Biochemist: The target is a bacterial NYN domain-containing protein, with this sequence: MEKVAVFIDGANMFHGLKTDFSRIDIDYEKLVNKLVSGRQLTRVYYYSALPNQQRDPERYSRQQKFLNALDRKPYFKVVLGRLEPRPGGLYVEKGVDIALAIDMVDLAYNDIYDTAILISGDGDFSKAVEVIQRRGKHVENVGTPSSLSNNLRSTCDIVTVLDSSYLSTCWRAQNGTHSLAALSPE

The starting design is a 63-residue minibinder: DLKEEIKKEIEKFYDENPEYGRYLKKLFKFFLRIAKKGNDEPFKDFLILFELIKKLVKRNEKR

Backbone model:
Amino acid sequence: MEKVAVFIDGANMFHGLKTDFSRIDIDYEKLVNKLVSGRQLTRVYYYSALPNQQRDPERYSRQQKFLNALDRKPYFKVVLGRLEPRPGGLYVEKGVDIALAIDMVDLAYNDIYDTAILISGDGDFSKAVEVIQRRGKHVENVGTPSSLSNNLRSTCDIVTVLDSSYLSTCWRAQNGTHSLAALSPE
Amino acid sequence: DLKEEIKKEIEKFYDENPEYGRYLKKLFKFFLRIAKKGNDEPFKDFLILFELIKKLVKRNEKR
Repeated sequence: MEKVAVFIDGANMFHGLKTDFSRIDIDYEKLVNKLVSGRQLTRVYYYSALPNQQRDPERYSRQQKFLNALDRKPYFKVVLGRLEPRPGGLYVEKGVDIALAIDMVDLAYNDIYDTAILISGDGDFSKAVEVIQRRGKHVENVGTPSSLSNNLRSTCDIVTVLDSSYLSTCWRAQNGTHSLAALSPE
Repeated sequence: DLKEEIKKEIEKFYDENPEYGRYLKKLFKFFLRIAKKGNDEPFKDFLILFELIKKLVKRNEKR
């Protein structure tokens, strides 16, 4: 049976959902089940970071609750990056994209999956996709209309666009309730 | 020697980025195990990944 691993770029997905749909309360279990479509799910890797707790404790608490809930779901694994300080007392999420790229290639070479589903529009992943494909693995690219890149579309084997119709069955809330939106990853 | 050049580049990267450098050292050893005599494809694939990781490190520093 075809083994599928899912790699989710949390920040990219958050921005795409917000930009294209003005809501971020996606139910990742529903989305993954729809994308995997009866194949064997090995694991879902969700890449994100926690903001600085001392600088923004409320945002930290919301993000932590969201990530903890996600990590408790069957076959889900949250992979955390780190925050680095910037001038003006700002912080940025670091290392998430690096961890994702390393994991996709590492797991491909260890035959953990036959197909990677990459939920990200970040075109810089195209080179990692090429390496994976050279090892006989399939890569499916998933993203919202505004998040998808030309580089990933031209490189990946299949592209799934998360438009309104596709996502209609994948929201957590009915009729505009946004409980996870208050606890969202970004 | 491609292997030795890669090792030198990884050590340089490790000095600047110990956490990612450690992961790259482990991954490189794995690529060495799967490389076959006369087949440089695993080393070329590792180099592509290494260049991507270096690019992402620099990109993250600019953010």

What is the site like?

Structural biologist: It is mostly helical. The target's Ile98, Ile102, Val105, Tyr109, Ala128 and Val131 form a largely hydrophobic surface, bordered by acidic Asp97, Asp122 and Asp124 and basic Arg82, Arg134 and Arg135. The binder covers it with its second and third helices and a loop. The structures and outcomes we discuss are all computed, with nothing measured.

Biochemist: Trial 1 changes the binder's tyrosine 20 to glutamate, arginine 59 to tyrosine and glutamate 61 to leucine. What do the original residues touch?

Structural biologist: Tyr20 hydrogen-bonds to the target's Arg82 and rests on Ile98, Arg59 forms salt bridges with the acidic cluster, and Glu61 only grazes the target. The variant ranks far worse, with no reliable binding mode predicted. Losing the ring or the salt bridges could be responsible.

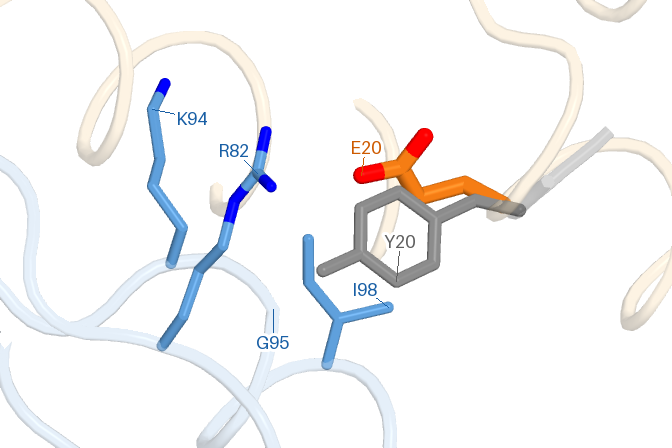
Tyrosine 20 to glutamate near the target's Arg82 and Ile98, with the old side chain gray, the new one orange and target residues blue. Here and below, any dashes link polar atoms that lie close in one sampled model; some don't hold up in repeat predictions, and the text doesn't count them.

Biochemist: What about phenylalanine 31 to tyrosine, leucine 49 to aspartate and glutamate 61 to aspartate in trial 2?

Structural biologist: Phe31 lies against the target's Tyr109 and Leu49 against Val105, while Glu61 is peripheral. The set is predicted to be strongly deleterious, and the binder's placement is uncertain. I suspect the cost of burying a carboxylate beside Val105.

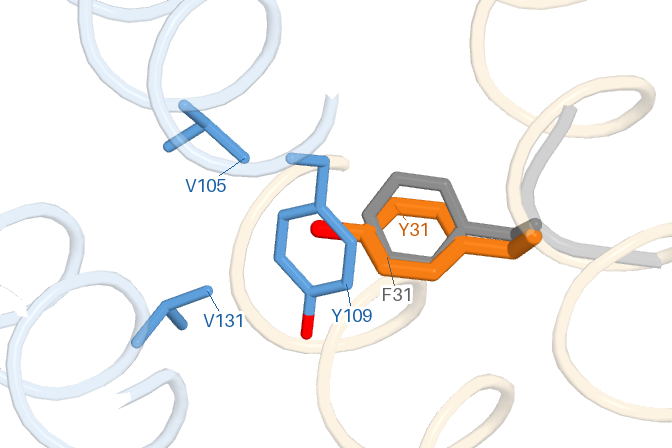
Phenylalanine 31 to tyrosine, overlaid on the earlier design's pose, near the target's Val105, Tyr109 and Val131.

Biochemist: Trial 3 pairs tyrosine 20 to threonine with leucine 52 to aspartate.

Structural biologist: Tyr20 meets the target's Arg82 and Ile98, and Leu52 covers Ala128. This is expected to be a much weaker binder, with no dependable model of the complex. Both mutations remove hydrophobic surface, and aspartate may also be repelled by the target's Asp124.

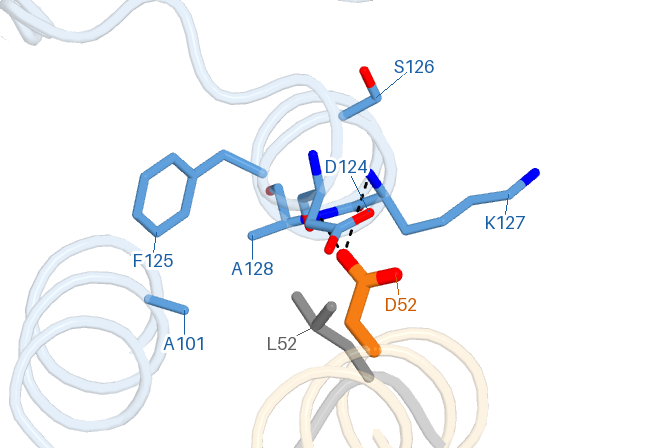
Leucine 52 to aspartate near the target's Ala101, Asp124 and Ala128.

Biochemist: And trial 4, leucine 52 to tyrosine with isoleucine 53 to valine?

Structural biologist: Leu52 sits on the target's Ala128, and Ile53 on Ile98 and Ile102. The pair ranks far worse, and the prediction settles on no convincing arrangement. Tyrosine may be too bulky there, or valine too short to reach the isoleucines.

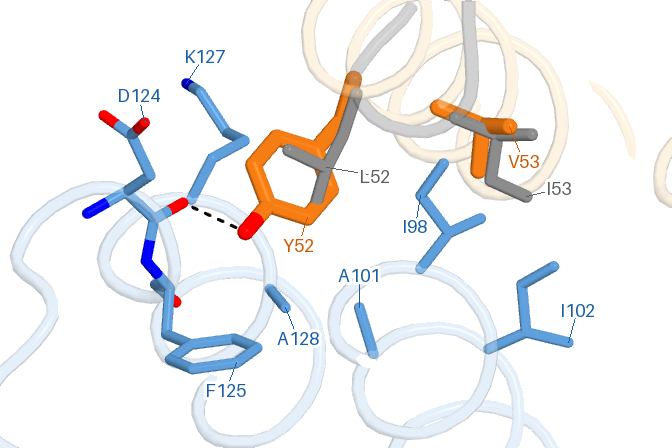
Leucine 52 to tyrosine and isoleucine 53 to valine near the target's Ile98, Ile102 and Ala128.

Biochemist: Trial 5 has leucine 49 to methionine, leucine 56 to alanine and arginine 63 to isoleucine.

Structural biologist: Leu49 touches the target's Val105, Leu56 lies across Asp97 and Ile98, and Arg63 makes only glancing contact. The variant is predicted to bind much worse, again without a trustworthy placement. Alanine could leave a gap over Ile98, though the other mutations may contribute.

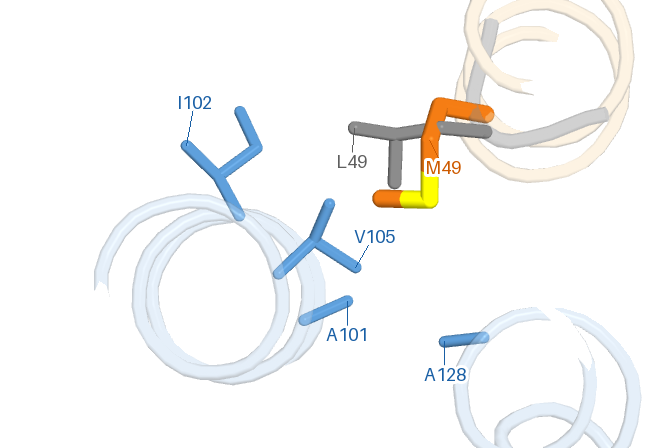
Leucine 49 to methionine near the target's Ala101, Ile102 and Val105.

Biochemist: How does trial 6 fare, with glutamate 19 to glutamine, leucine 49 to serine and leucine 56 to arginine?

Structural biologist: Glu19 forms a salt bridge with the target's Arg82, and the leucines cover Val105 and Ile98. The combination is predicted to be highly deleterious, and no clear binding mode emerges. Polar groups probably suit those hydrophobic spots poorly, and glutamine gives up the charge pairing.

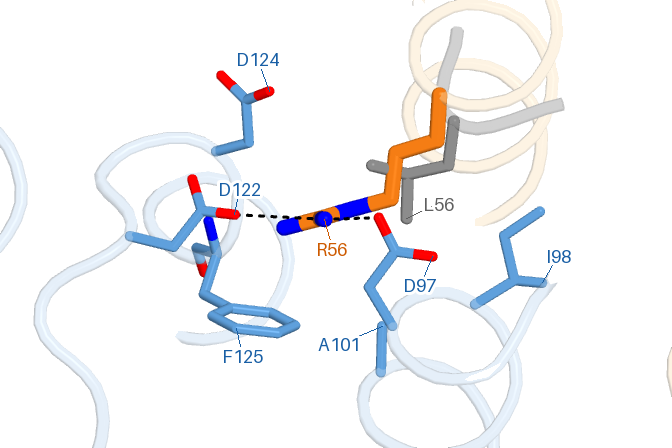
Leucine 56 to arginine near the target's Asp97, Ile98 and Asp124.

Biochemist: Trial 7 takes tyrosine 20 to glycine and leucine 52 to asparagine.

Structural biologist: Those residues shield the target's Ile98 and Ala128, respectively. The result ranks far below the starting design, which remains the current lead. The modelled complex is unreliable, but glycine offers no side chain for packing, and asparagine's amide would likely lack partners against alanine.

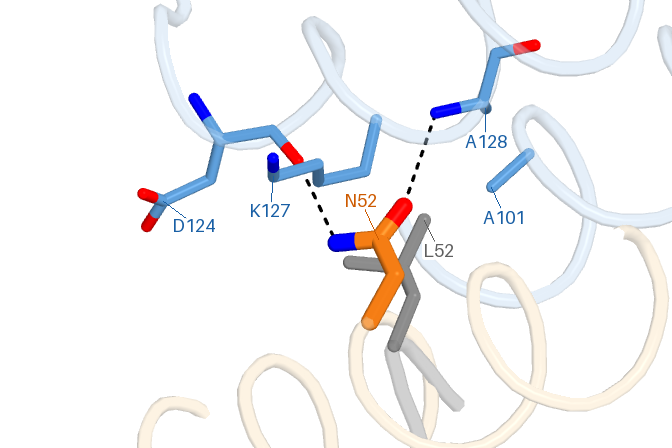
Leucine 52 to asparagine near the target's Ala101, Asp124 and Ala128.

Biochemist: In trial 8, it is arginine 33 to phenylalanine and leucine 49 to valine.

Structural biologist: Arg33 has no lasting contact, and Leu49 rests on the target's Val105. This is expected to be a much stronger binder, and it becomes the current lead. Phe33 packs against Tyr109, and Val49 touches both Val105 and Val131. The second helix also changes its contacts: the binder's Arg22 and Tyr23 engage, while Leu27 leaves Asp106 and Phe31 leaves Tyr109. An added ring and a compact hydrophobic residue may seat the helices better, but I cannot divide the credit.

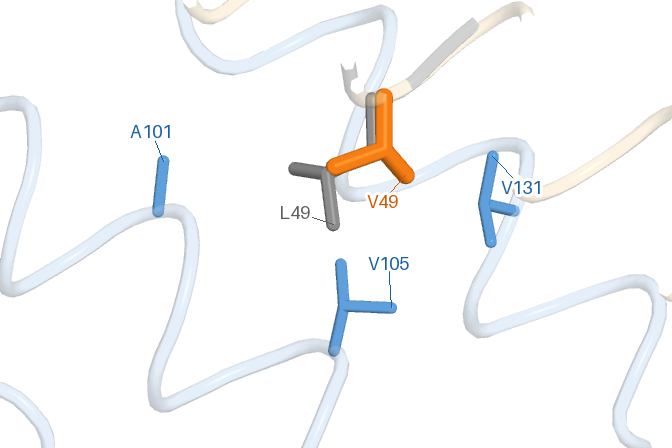
Leucine 49 to valine near the target's Ala101, Val105 and Val131.

Biochemist: Trial 9 makes a single mutation on that lead, proline 42 to tyrosine.

Structural biologist: Pro42, in the third helix, just brushes the target's Tyr109. The mutation is predicted to be beneficial and is carried forward. Tyr42 packs against Tyr109 and Arg135 and hydrogen-bonds to the latter, while the binder's Lys37 no longer sits near that like charge. A ring with a polar tip seems well suited to this partly aromatic, partly charged edge.

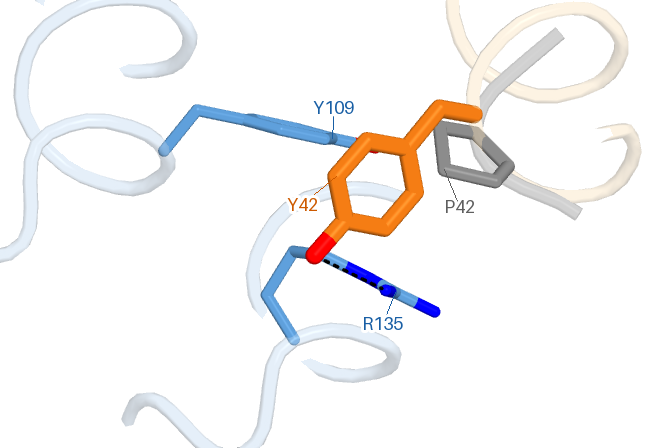
Proline 42 to tyrosine beside the target's Tyr109 and Arg135.

Biochemist: What does tyrosine 20 to phenylalanine do in trial 10?

Structural biologist: In the current lead, Tyr20 rests on the target's Ile98 without its earlier hydrogen bond. The swap is predicted to be neutral and is not kept. Phe20 touches Gly95 and Ile98, so the hydroxyl appears dispensable. Elsewhere, Tyr42 loses its hydrogen bond to Arg135, and the binder's Glu61 a salt bridge to Lys94.

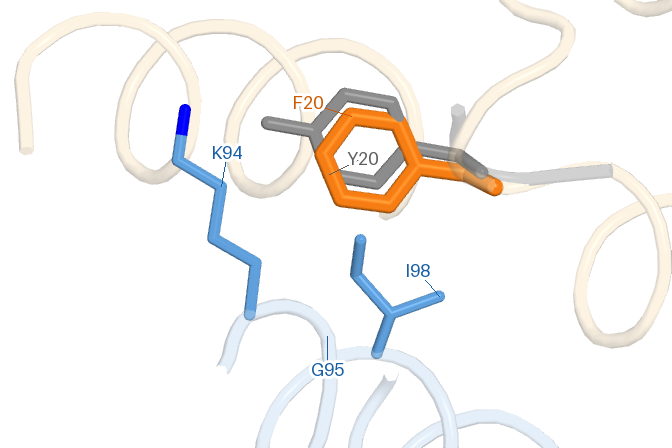
Tyrosine 20 to phenylalanine near the target's Lys94, Gly95 and Ile98.

Biochemist: Trial 11 combines tyrosine 20 to phenylalanine with asparagine 60 to aspartate.

Structural biologist: Tyr20 covers Ile98, while Asn60 hydrogen-bonds to the target's Lys94, Gly95 and Asp97. This variant ranks worse. Phe20 still covers Ile98 and Asp60 retains the Lys94 and Gly95 contacts, but the hydrogen bond to Asp97 gives way to neighboring negative charges. Since Phe20 alone is neutral, that repulsion is the likely cause.

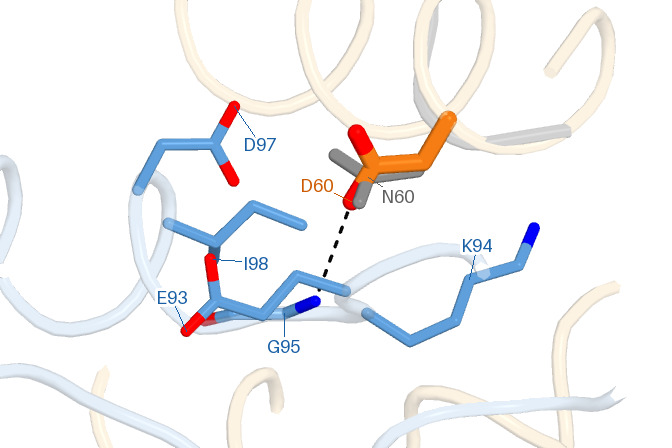
Asparagine 60 to aspartate near the target's Lys94, Gly95 and Asp97.

Biochemist: Trial 12 brings arginine 22 to lysine and phenylalanine 30 to glutamine.

Structural biologist: Arg22 hydrogen-bonds to the backbone of the target's Leu80, and Phe30 spans Val105, Asp106 and Tyr109. The design is predicted to bind far worse. Lys22 makes no stable contact, Gln30 only hydrogen-bonds to Asn110, and the binder's Tyr23 shifts from Ile98 and its neighbors to Ile102. A hydrogen bond is probably poor compensation for the ring's broad packing.

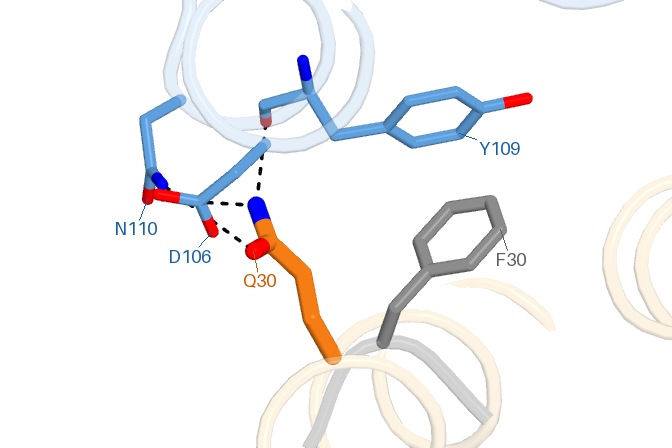
Phenylalanine 30 to glutamine, with the old binder overlaid on the new pose, near the target's Asp106, Tyr109 and Asn110.

Biochemist: And arginine 22 to methionine, alone, in trial 13?

Structural biologist: Arg22 has that hydrogen bond to the target's Leu80. The variant ranks about the same, so the current lead stays. Met22 holds no steady contact, which suggests the bond matters little and points to position 30 in the previous trial.

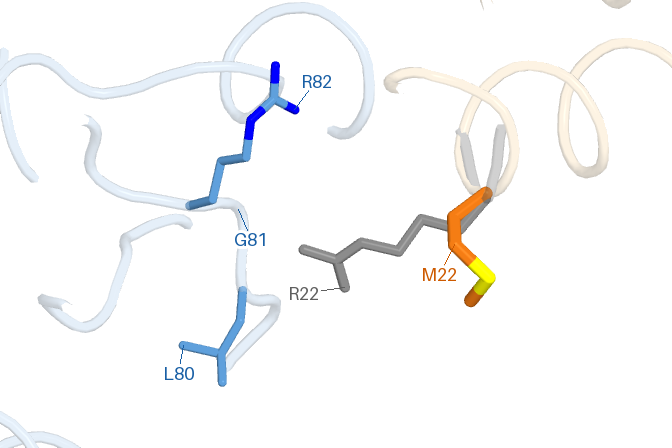
Arginine 22 to methionine near the target's Leu80, Gly81 and Arg82.

Biochemist: Trial 14 is arginine 59 to tyrosine by itself.

Structural biologist: Arg59 pairs with the target's Asp97, Asp122 and Asp124. Replacing it is predicted to be deleterious. Tyr59 merely skims Asp97 and Asp124, and an uncharged ring presumably cannot satisfy that concentration of negative charge.

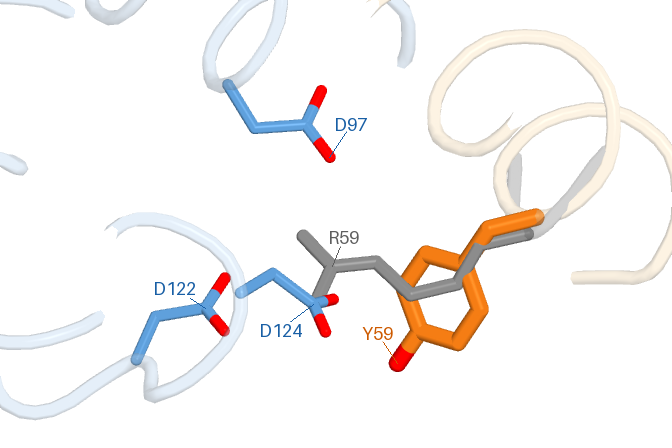
Arginine 59 to tyrosine beside the target's Asp97, Asp122 and Asp124.

Biochemist: Trial 15 changes lysine 26 to glutamate, leucine 27 to phenylalanine and phenylalanine 30 to histidine.

Structural biologist: Lys26 lies on the target's Ile102 and forms a salt bridge with Asp103, Leu27 hardly reaches Ile102, and Phe30 covers Val105, Asp106 and Tyr109. A much weaker binder is expected. Phe27 gains Ile102 and Asp106, but Glu26 and His30 disengage, and the binder's Phe33 and Ile34 come off Tyr109. Charge reversal near Asp103 and a more polar ring at 30 are both plausible causes.

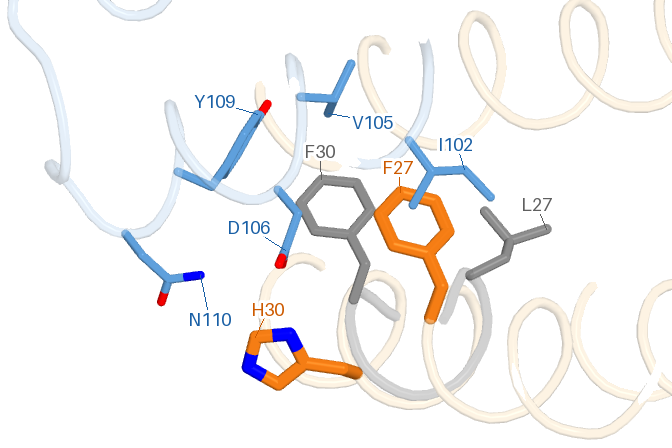
Phenylalanine 30 to histidine and leucine 27 to phenylalanine near the target's Ile102, Val105, Asp106 and Tyr109.

Biochemist: What about lysine 55 to arginine in trial 16?

Structural biologist: Lys55 forms a salt bridge with the target's Asp124. The mutation is predicted to be neutral and is left behind. Arg55 makes the same bridge, so either positive side chain seems to serve.

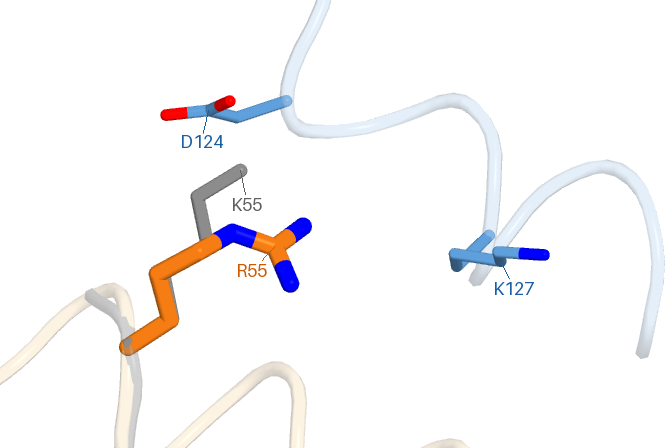
Lysine 55 to arginine near the target's Asp124 and Lys127.

Biochemist: Trial 17 has leucine 52 to glutamate and arginine 63 to phenylalanine.

Structural biologist: Leu52 covers the target's Ala128. In the current lead, Arg63 rests on Val92 and hydrogen-bonds with Arg86 and the Glu93 backbone. The pair ranks far worse. Glu52 moves to Lys127, Phe63 loses hold of the target, and the bridge from Lys55 to Asp124 disappears. Every variant replacing Leu52 so far fares badly, suggesting a close hydrophobic fit, although each carries another mutation.

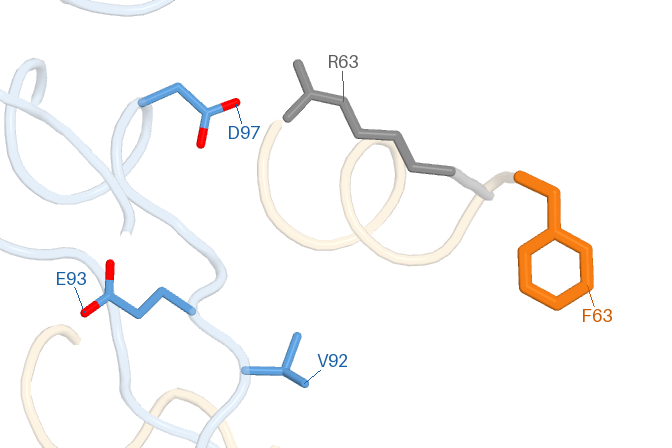
Arginine 63 to phenylalanine near the target's Val92, Glu93 and Asp97.

Biochemist: Trial 18 combines tyrosine 20 to phenylalanine, tyrosine 23 to glutamate and arginine 63 to glutamine.

Structural biologist: Tyr20 touches the target's Ile98, Tyr23 lies over Gly95, Ile98 and Ala99, and Arg63 contacts Arg86, Val92 and Glu93. This design is predicted to bind better and becomes the current lead. Phe20 and Glu23 both pack against Gly95 and Ile98, Glu23 adds a salt bridge to Arg82, and Gln63 preserves the arginine's contacts. The new bridge may outweigh the binder's Arg22 nearing Arg82 and Glu61 losing Lys94, but neither Glu23 nor Gln63 is tested alone.

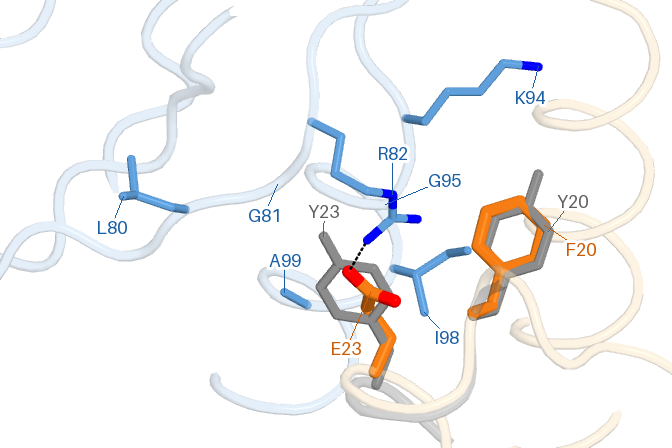
Tyrosine 23 to glutamate and tyrosine 20 to phenylalanine near the target's Arg82, Gly95 and Ile98.

Biochemist: Which design is best overall?

Structural biologist: That one, carrying Phe20, Glu23, Phe33, Tyr42, Val49 and Gln63. It ranks far better than the start, and its interface is predicted with confidence. Its sequence is: DLKEEIKKEIEKFYDENPEFGRELKKLFKFFLFIAKKGNDEYFKDFLIVFELIKKLVKRNEKQ

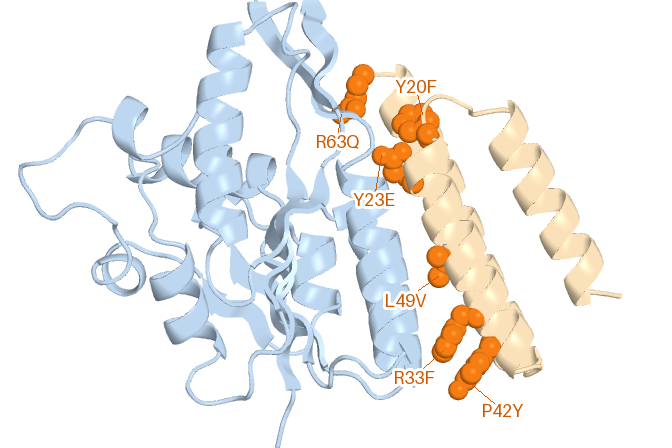
The whole final complex, with the target pale blue, the binder pale orange and side chains that differ from the start as orange spheres.

Biochemist: So what does this target want from a binder?

Structural biologist: The predictions favor a hydrophobic center, with the binder's Val49, Leu52, Ile53 and Leu56 covering the target's Val105, Val131, Ala128, Ile102 and Ile98. They favor aromatic rings at binder positions 30, 33 and 42 around Tyr109, and either tyrosine or phenylalanine at 20 over Ile98. Much of this rests on combined mutations, so individual contributions are uncertain.

Around the rim, they favor complementary charge: arginine at 59 for the acidic cluster, lysine or arginine at 55 for Asp124, and probably lysine at 26 for Asp103 and glutamate at 23 for Arg82. The binder's Asp45 links to Tyr109 and Arg134, though it is never varied. Position 60 suits a neutral hydrogen-bond donor, and 22 appears tolerant. The things to avoid are polar or charged side chains at 49, 52 and 56, a bulky ring at 52, a polar replacement for Phe30, and a negative charge next to the target's Asp97.